The surface this antibody Fv is modelled to cover is a patch of beta strands and adjoining loops on a DUF6916 domain-containing protein from Pseudomonadota. It mixes nonpolar side chains with polar and charged ones.

Target: MTTELTLDLFSPLVGQPFALDGAPEGPGLELVEATALPAQPAAPRHTPFSLVFRAADATGLAQGMARLHHARLGPVELFLVPVGQDAAGRYFQALFN

Starting antibody: VH: EVQLVESGGGLIQPGGSLRLSCAASGFTFSSRYMSWVRQAPGKGLEWVSVIRIDGKTFYADSVKGRFTISRDNSKNTLYLQMNSLRAEDTAVYYCARVYVPFGMEVWGQGTTVTVSS VL: DIQLTQSPSFLSASVGDRVTITCRASQGIENLVAWYQQKPGKAPKLLIYAAAILQSGVPSRFSGSGSGTEFTLTISSLQPEDFATYYCLHTYGGRTFGLGTKVEIK

Here is the predicted structure of the unmutated complex.
């Protein structure tokens, strides 16, 4: 069991779907980006990072906490913020500062 | 150190073709969306194209059917094939790494394309 | 097509001034706006995305706000290095930059 989420846990999962709790029949969210952020001396996290997910169907998704599930990670709770959209779906970011 | 270095710009006649390259270093290229943005002399920024990690591509209407974005992950290189060039394509072309689908956080220095008879 | 209208096109200000730049969209685009800074001869730099999220490494004197059709970029106390051209970009289905706002020394 992981007590702290790190970039290394998500990097191998880029391109994979995460199921949305409360909508297991839906397409879920695809992890499309997992990137390191510049370290800052005053920041609370020494290795900050960003995750970006794409929802092909964003019905019921808004800014806020979402519980996602992945076979390798189990449940993860992420604060998602909408950051863009295109023909493939709506994009949400989770920051780990 | 993350770097993006564009090359392949030059002077070309209308109707000609040119291929731009962008050499990437200092990050895992294959895991990032990449984009081209251009800026005509004395004008504002114009987004041109983006390529995703799964290879799907998107283009501005002004270049659709004439420009093709591509990548070679084994060479850490982004490309822009520009065909049927027009005078209005004259610009500095920037390669950019996408941080979020539309946030272009790392930019190259640009390469200049001049389309003139 | 969604059009972005920036105002003003040009702004003269002194160091220490509070500067506000406006971007208006031709239709509702929620919070899907980014702001860029460009200095002469340099590539643009991302400042803000999703209307109000400050990019990592950008000074806290920069802030963004707005939703729907009207968005603002604010510089709370202008510094010498902030004299530049600022662009908004929408990320709602397409990608269009505003025409820019040039901020110059008064």
């Amino acid at each position: 069991m992981t007590t702290e989420l790190t970039l290394d846990l998500f990097s191998p999962l880029v391109g994979q779907p995460f199921a949305l709790d409360g909508a297991p029949e839906g397409p879920g969210l695809e992890l499309v980006e997992a990137t390191a952020l510049p370290a800052q001396p005053a920041a609370p996290r020494h290795t900050p990072f960003s995750l970006v997910f794409r929802a092909a169907d964003a019905t019921g998704l808004a800014q806020g906490m979402a519980r996602l599930h992945h076979a390798r990670l189990g449940p993860v709770e992420l604060f998602l913020v909408p950051v863009g959209q295109d023909a493939a779906g709506r994009y949400f970011q989770a920051l780990f500062n | 150190e993350v770097q993006l270095v564009e090359s392949g710009g030059g002077l070309i006649q209308p109707g000609g073709s040119l291929r731009l390259s962008c050499a990437a270093s200092g990050f895992t290229f294959s895991s990032r969306y990449m984009s081209w943005v251009r800026q005509a002399p004395g004008k504002g920024l114009e987004w041109v194209s983006v390529i995703r990690i799964d290879g799907k591509t998107f283009y501005a209407d002004s270049v659709k059917g004439r420009f093709t974005i591509s990548r070679d992950n084994s060479k850490n290189t982004l490309y822009l094939q520009m065909n049927s060039l027009r005078a209005e394509d004259t610009a500095v072309y920037y390669c950019a790494r996408v941080y979020v689908p539309f946030g272009m956080e790392v930019w190259g220095q640009g390469t200049t394309v001049t389309v003139s008879s | 097509d969604i059009q972005l209208t920036q105002s003003p096109s040009f702004l003269s200000a002194s160091v220490g001034d509070r500067v506000t730049i406006t971007c208006r969209a031709s239709q509702g685009i929620e919070n899907l706006v980014a702001w860029y800074q460009q200095k002469p001869g340099k590539a643009p730099k991302l400042l803000i995305y999703a209307a109000a999220i400050l990019q990592s490494g950008v000074p806290s004197r920069f802030s963004g706000s707005g939703s729907g059709t009207e968005f603002t970029l604010t510089i709370s106390s202008l510094q010498p290095e902030d004299f530049a051209t600022y662009y908004c970009l929408h990320t709602y289905g397409g990608r269009t930059f505003g025409l820019g706002t040039k901020v110059e020394i008064k």

All structures and outcomes here are computational predictions, not measurements. Numbering runs sequentially along each chain. Antibody residues are marked heavy or light, and the rest belong to the target. The parent is the best design so far.

## Trial 1: heavy 99, light 93

What follows from changing heavy tyrosine 99 to lysine and light glycine 93 to alanine?

The design ranks worse. These changes add charge to CDR-H3 and restrict the CDR-L3 backbone, but neither parent nor variant is placed reliably enough for contacts to explain the result.

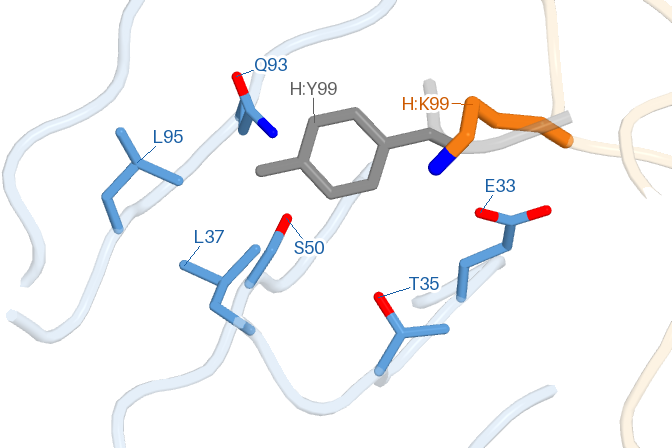
Heavy tyrosine 99 to lysine near Thr35, Leu37 and Gln93, with the old side chain gray, the new orange and the target blue. In every panel, a dashed line is a polar contact in that particular model; the discussion ignores those that don't recur across predictions.

## Trial 2: heavy 32 and 58

How do heavy arginine 32 to glutamine and heavy phenylalanine 58 to tyrosine fare?

Together they are predicted to be deleterious. CDR-H1 loses a charge and CDR-H2 gains a hydroxyl, but with placement still uncertain, the cause is unclear.

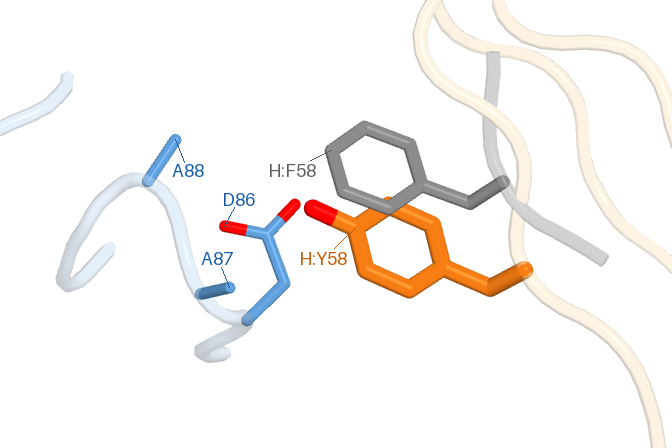
Heavy phenylalanine 58 to tyrosine, with Asp86, Ala87 and Ala88.

## Trial 3: light 91

What does light threonine 91 to histidine do?

It ranks worse, so the starting design remains the parent. A ring replaces a small CDR-L3 side chain, with no dependable contacts to interpret.

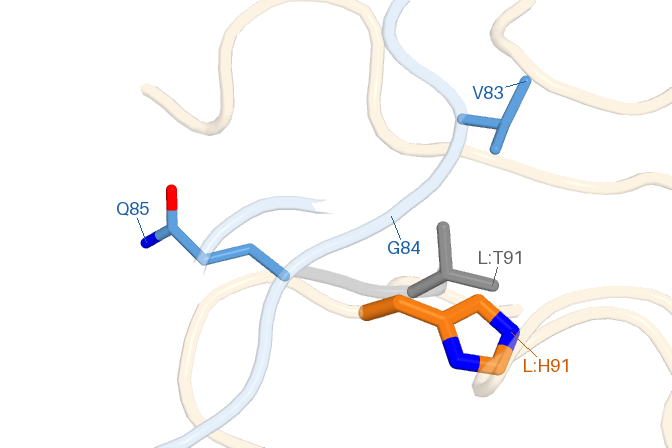
Light threonine 91 to histidine, with Val83, Gly84 and Gln85.

## Trial 4: heavy 32 and 101, light 32

What about heavy arginine 32 to histidine, heavy proline 101 to valine and light leucine 32 to phenylalanine?

This combination ranks far better and becomes the parent. The antibody now has a defined position. Light Phe32, in CDR-L1, lies against Pro82 through Gln85 and Arg90. Heavy Val101 rests on Tyr91 and hydrogen-bonds through its backbone to Glu33, while heavy His32 only grazes Ala34 and Thr35.

Valine has the backbone NH that proline lacks, and phenylalanine offers a broad face for covering a strand. Either could help, but no change is isolated.

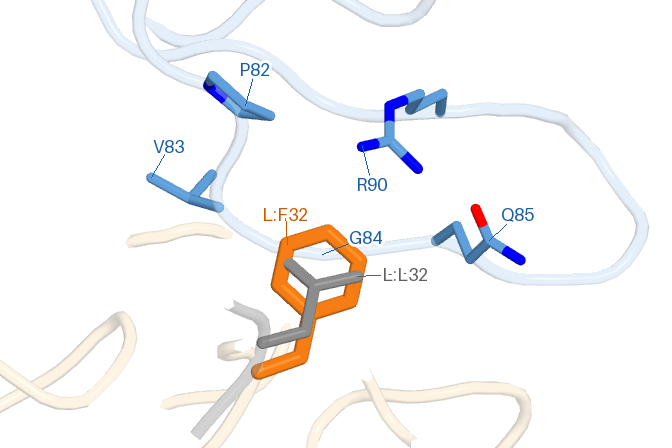
Light leucine 32 to phenylalanine, with Pro82 through Gln85 and Arg90.

## Trial 5: heavy 53

How does heavy isoleucine 53 to lysine compare?

It ranks worse. This CDR-H2 position trades nonpolar contact with Val14 for a hydrogen bond to the Val32 backbone. Light Asn31 gains a bond to the Pro82 backbone, but heavy Tyr99 loses Leu37 and heavy Val100 loses Val83. The lost packing may outweigh the new bonds.

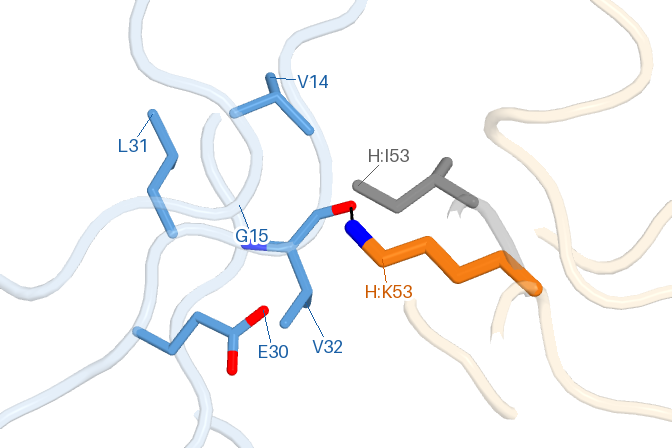
Heavy isoleucine 53 to lysine, with Val14 and Val32.

## Trial 6: heavy 100, light 50

What happens with heavy valine 100 to tyrosine and light alanine 50 to tryptophan?

The pair is predicted to be strongly deleterious. Both original residues touch Val83, and the heavy Val100 backbone bonds to Glu33. The variant has no reliable placement, perhaps because large rings cannot fit here.

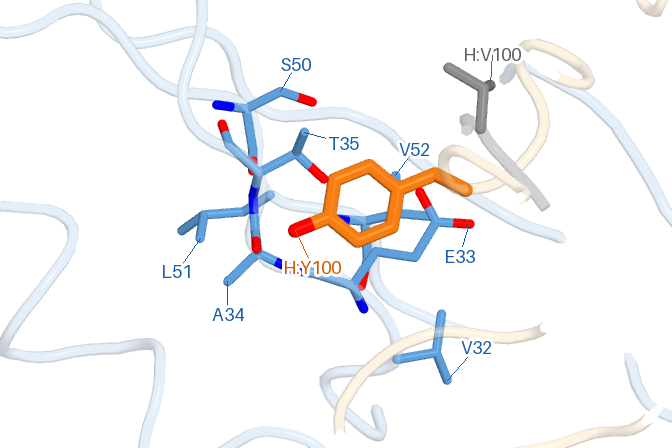
Heavy valine 100 to tyrosine, overlaid on the parent's pose, with Glu33, Ser50 and Val52.

## Trial 7: heavy 53 and 98, light 91

Where do heavy isoleucine 53 to lysine, heavy valine 98 to isoleucine and light threonine 91 to asparagine lead?

The design ranks far worse. In the parent, heavy Ile53 meets Val14, heavy Val98 brushes Glu33, and light Thr91 pairs backbones with Gln85. The variant's position is uncertain. Lysine alone does less harm, suggesting that the other changes contribute.

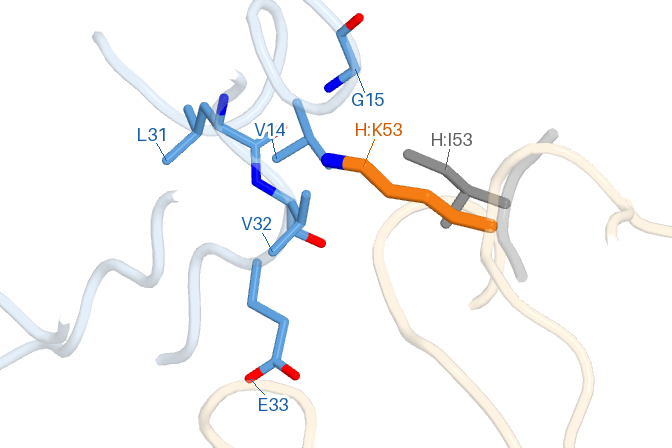
Heavy isoleucine 53 to lysine, overlaid on the parent's pose, with Val14, Val32 and Glu33.

## Trial 8: heavy 53, 100 and 102

What comes of heavy isoleucine 53 to methionine, heavy valine 100 to isoleucine and heavy phenylalanine 102 to alanine?

They are predicted to be strongly deleterious. Heavy Met53 contacts Val32 instead of Val14, and heavy Ile100 adds Val52 to valine's contacts. Where heavy Phe102 covers Gly84, Gln85 and Tyr91, alanine scarcely reaches Val83. Heavy Val101 also loses its bond to Glu33. Removing the ring is a plausible cause, though untested alone.

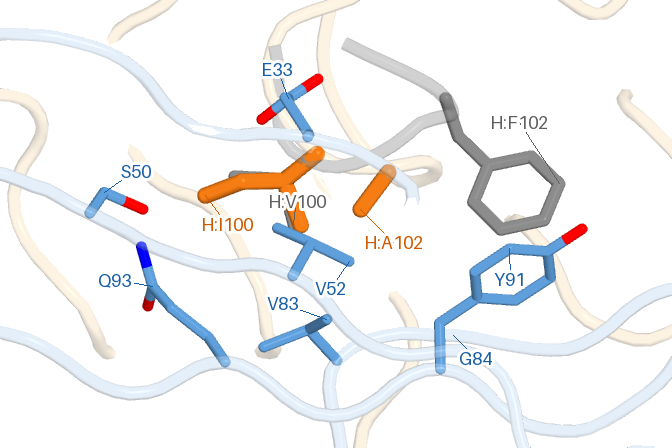
Heavy valine 100 to isoleucine and heavy phenylalanine 102 to alanine, with Val52, Val83 and Tyr91.

## Trial 9: heavy 58, light 92

How does heavy phenylalanine 58 to tyrosine fare alongside light tyrosine 92 to aspartate?

The pair ranks better and is carried forward. Neither ring at heavy 58 makes lasting contact, and light Asp92 touches and hydrogen-bonds to Gln85 as tyrosine does. These contacts leave the gain unexplained.

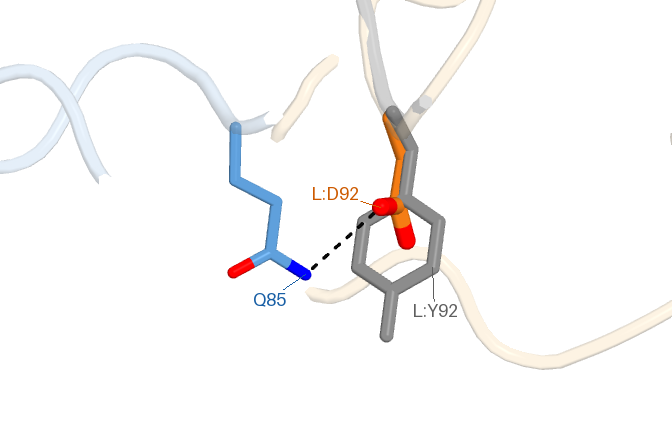
Light tyrosine 92 to aspartate, with Gln85.

## Trial 10: heavy 32, 99 and 101

What results from heavy histidine 32 to tyrosine, heavy tyrosine 99 to asparagine and heavy valine 101 to threonine?

The variant ranks far worse and cannot be placed reliably. In the parent, heavy His32 makes little contact, but heavy Tyr99 lies against Thr35, Leu37 and Ser50 and hydrogen-bonds to Gln93. Asparagine probably cannot span that patch, and threonine puts a hydroxyl where heavy Val101 meets Tyr91. Their separate effects are unknown.

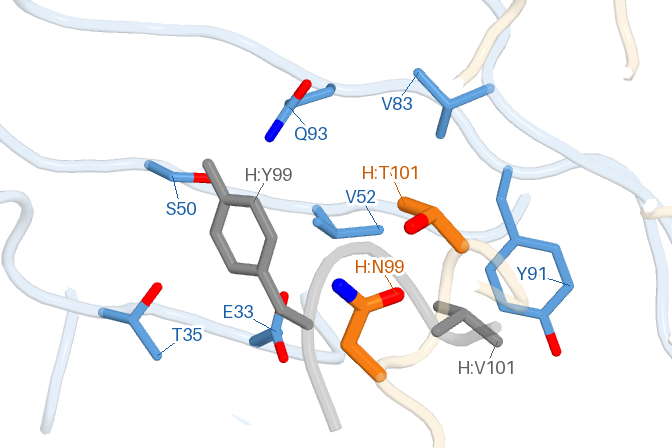
Heavy tyrosine 99 to asparagine and heavy valine 101 to threonine, with Thr35, Tyr91 and Gln93.

## Trial 11: heavy 99 and 100

What about heavy tyrosine 99 to serine with heavy valine 100 to tyrosine?

The prediction is strongly deleterious, and placement becomes uncertain. Serine lacks tyrosine's reach toward Leu37 and Gln93, while the new ring may crowd valine's place against Val83 and Gln93. Either could be responsible.

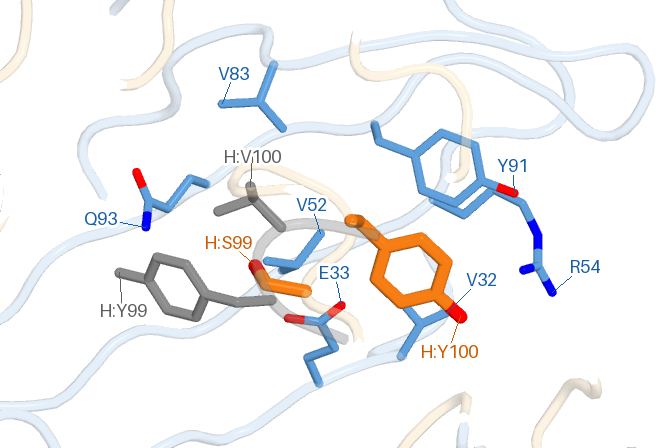
Heavy tyrosine 99 to serine and heavy valine 100 to tyrosine, overlaid on the parent's pose, with Glu33, Val83 and Gln93.

## Trial 12: heavy 103

What does heavy glycine 103 to glutamine do?

It is predicted to be beneficial and joins the parent. Neither residue contacts the target consistently. Elsewhere, light Asn31 gains a hydrogen bond to the Pro82 backbone, heavy Tyr33 releases Val32 and Arg54, and heavy Ile53 leaves Val14. Replacing flexible glycine may act indirectly by reshaping CDR-H3.

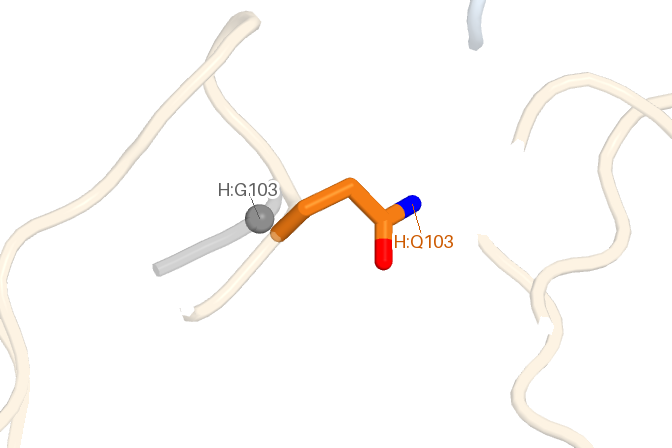
Heavy glycine 103 to glutamine, with no target residue near enough to draw.

## Trial 13: light 32 and 93

How do light phenylalanine 32 to tyrosine and light glycine 93 to asparagine compare?

They rank worse. Light Tyr32 keeps the ring's contacts and adds a hydrogen bond to Arg90. Light Asn93 keeps the backbone bond with Gln85 and also touches Asp86. The added contacts do not explain the decline, though shielding polar groups from water may carry a cost.

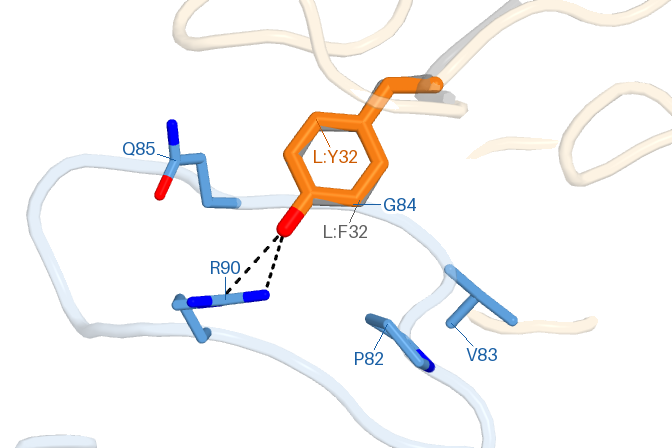
Light phenylalanine 32 to tyrosine, with Pro82 through Gln85 and Arg90.

## Trial 14: light 32

What follows from light phenylalanine 32 to asparagine?

It is predicted to be deleterious. Contact with Pro82 through Gln85 shrinks to Gly84 alone. A new hydrogen bond to that residue's backbone apparently cannot replace broad nonpolar coverage.

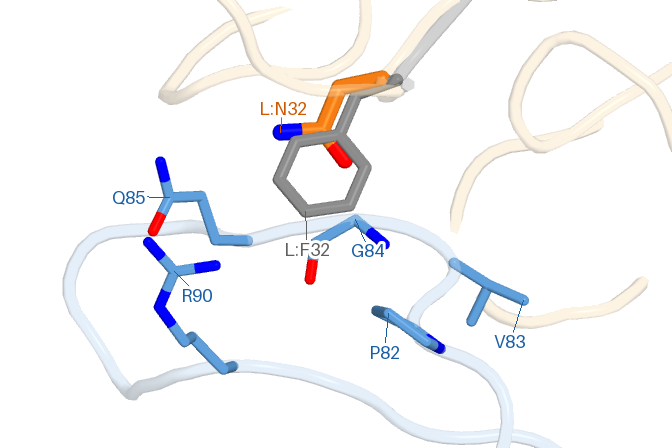
Light phenylalanine 32 to asparagine, with Pro82 through Gln85.

## Trial 15: light 32 and 93

What happens with light phenylalanine 32 to leucine and light glycine 93 to serine?

The pair is predicted to be neutral, so the parent stays. Leucine covers the same stretch, suggesting that aromaticity is dispensable. Light Ser93 only skims Gln85, but light Gly94 takes over the backbone bond.

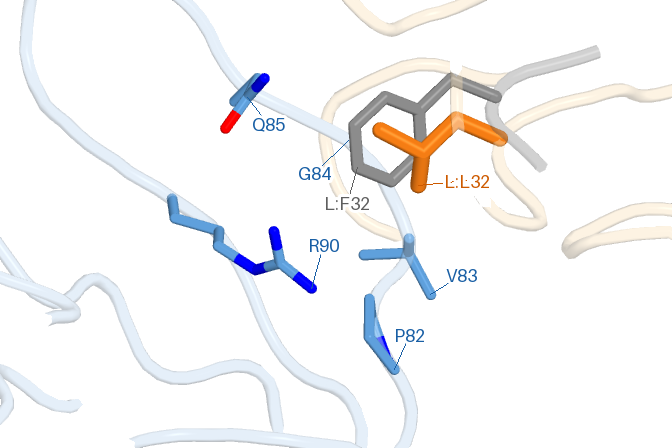
Light phenylalanine 32 to leucine, with Pro82 through Gln85.

## What the target wants

The best design carries the changes from trials 4, 9 and 12 and ranks far better than the start, with a confidently predicted interface.

Final antibody: VH: EVQLVESGGGLIQPGGSLRLSCAASGFTFSSHYMSWVRQAPGKGLEWVSVIRIDGKTYYADSVKGRFTISRDNSKNTLYLQMNSLRAEDTAVYYCARVYVVFQMEVWGQGTTVTVSS VL: DIQLTQSPSFLSASVGDRVTITCRASQGIENFVAWYQQKPGKAPKLLIYAAAILQSGVPSRFSGSGSGTEFTLTISSLQPEDFATYYCLHTDGGRTFGLGTKVEIK

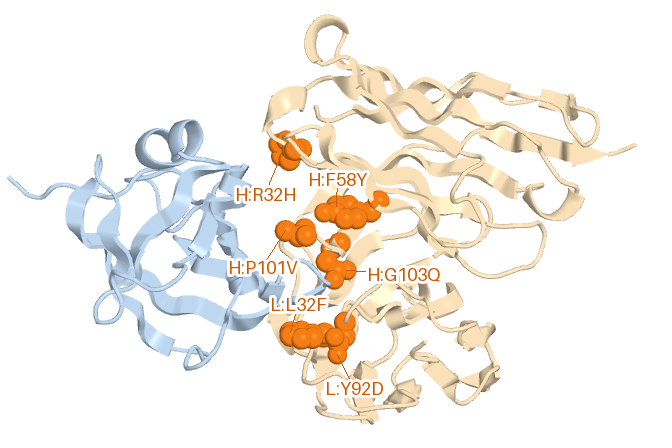
The final complex, with the target pale blue, the antibody pale orange and changed side chains as orange spheres.

The predictions favor an interface built around CDR-H3. Heavy Tyr99 supplies a long aromatic side chain reaching Leu37, Ser50 and Gln93. Compact heavy Val100 and Val101 rest on Val52 and Tyr91 respectively, with both backbones bonding to Glu33, and heavy Phe102 covers Gly84, Gln85 and Tyr91. Glutamine is favored over glycine at heavy 103 despite lacking steady contact.

Along Pro82 through Gln85, they favor a sizeable nonpolar residue at light 32, either phenylalanine or leucine. Around it, light Tyr49 and Ala50 meet Val83, light Glu30 forms a salt bridge with Arg90, and light 91 through 93 hydrogen-bond to Gln85, mostly through backbone.

The predictions discourage lysine at heavy 53 and asparagine at light 32. On the evidence of combined changes only, they also discourage shrinking heavy 99 or 102 and putting large rings at heavy 100 or light 50. On this surface, preserving nonpolar packing appears to matter more than adding a hydrogen bond.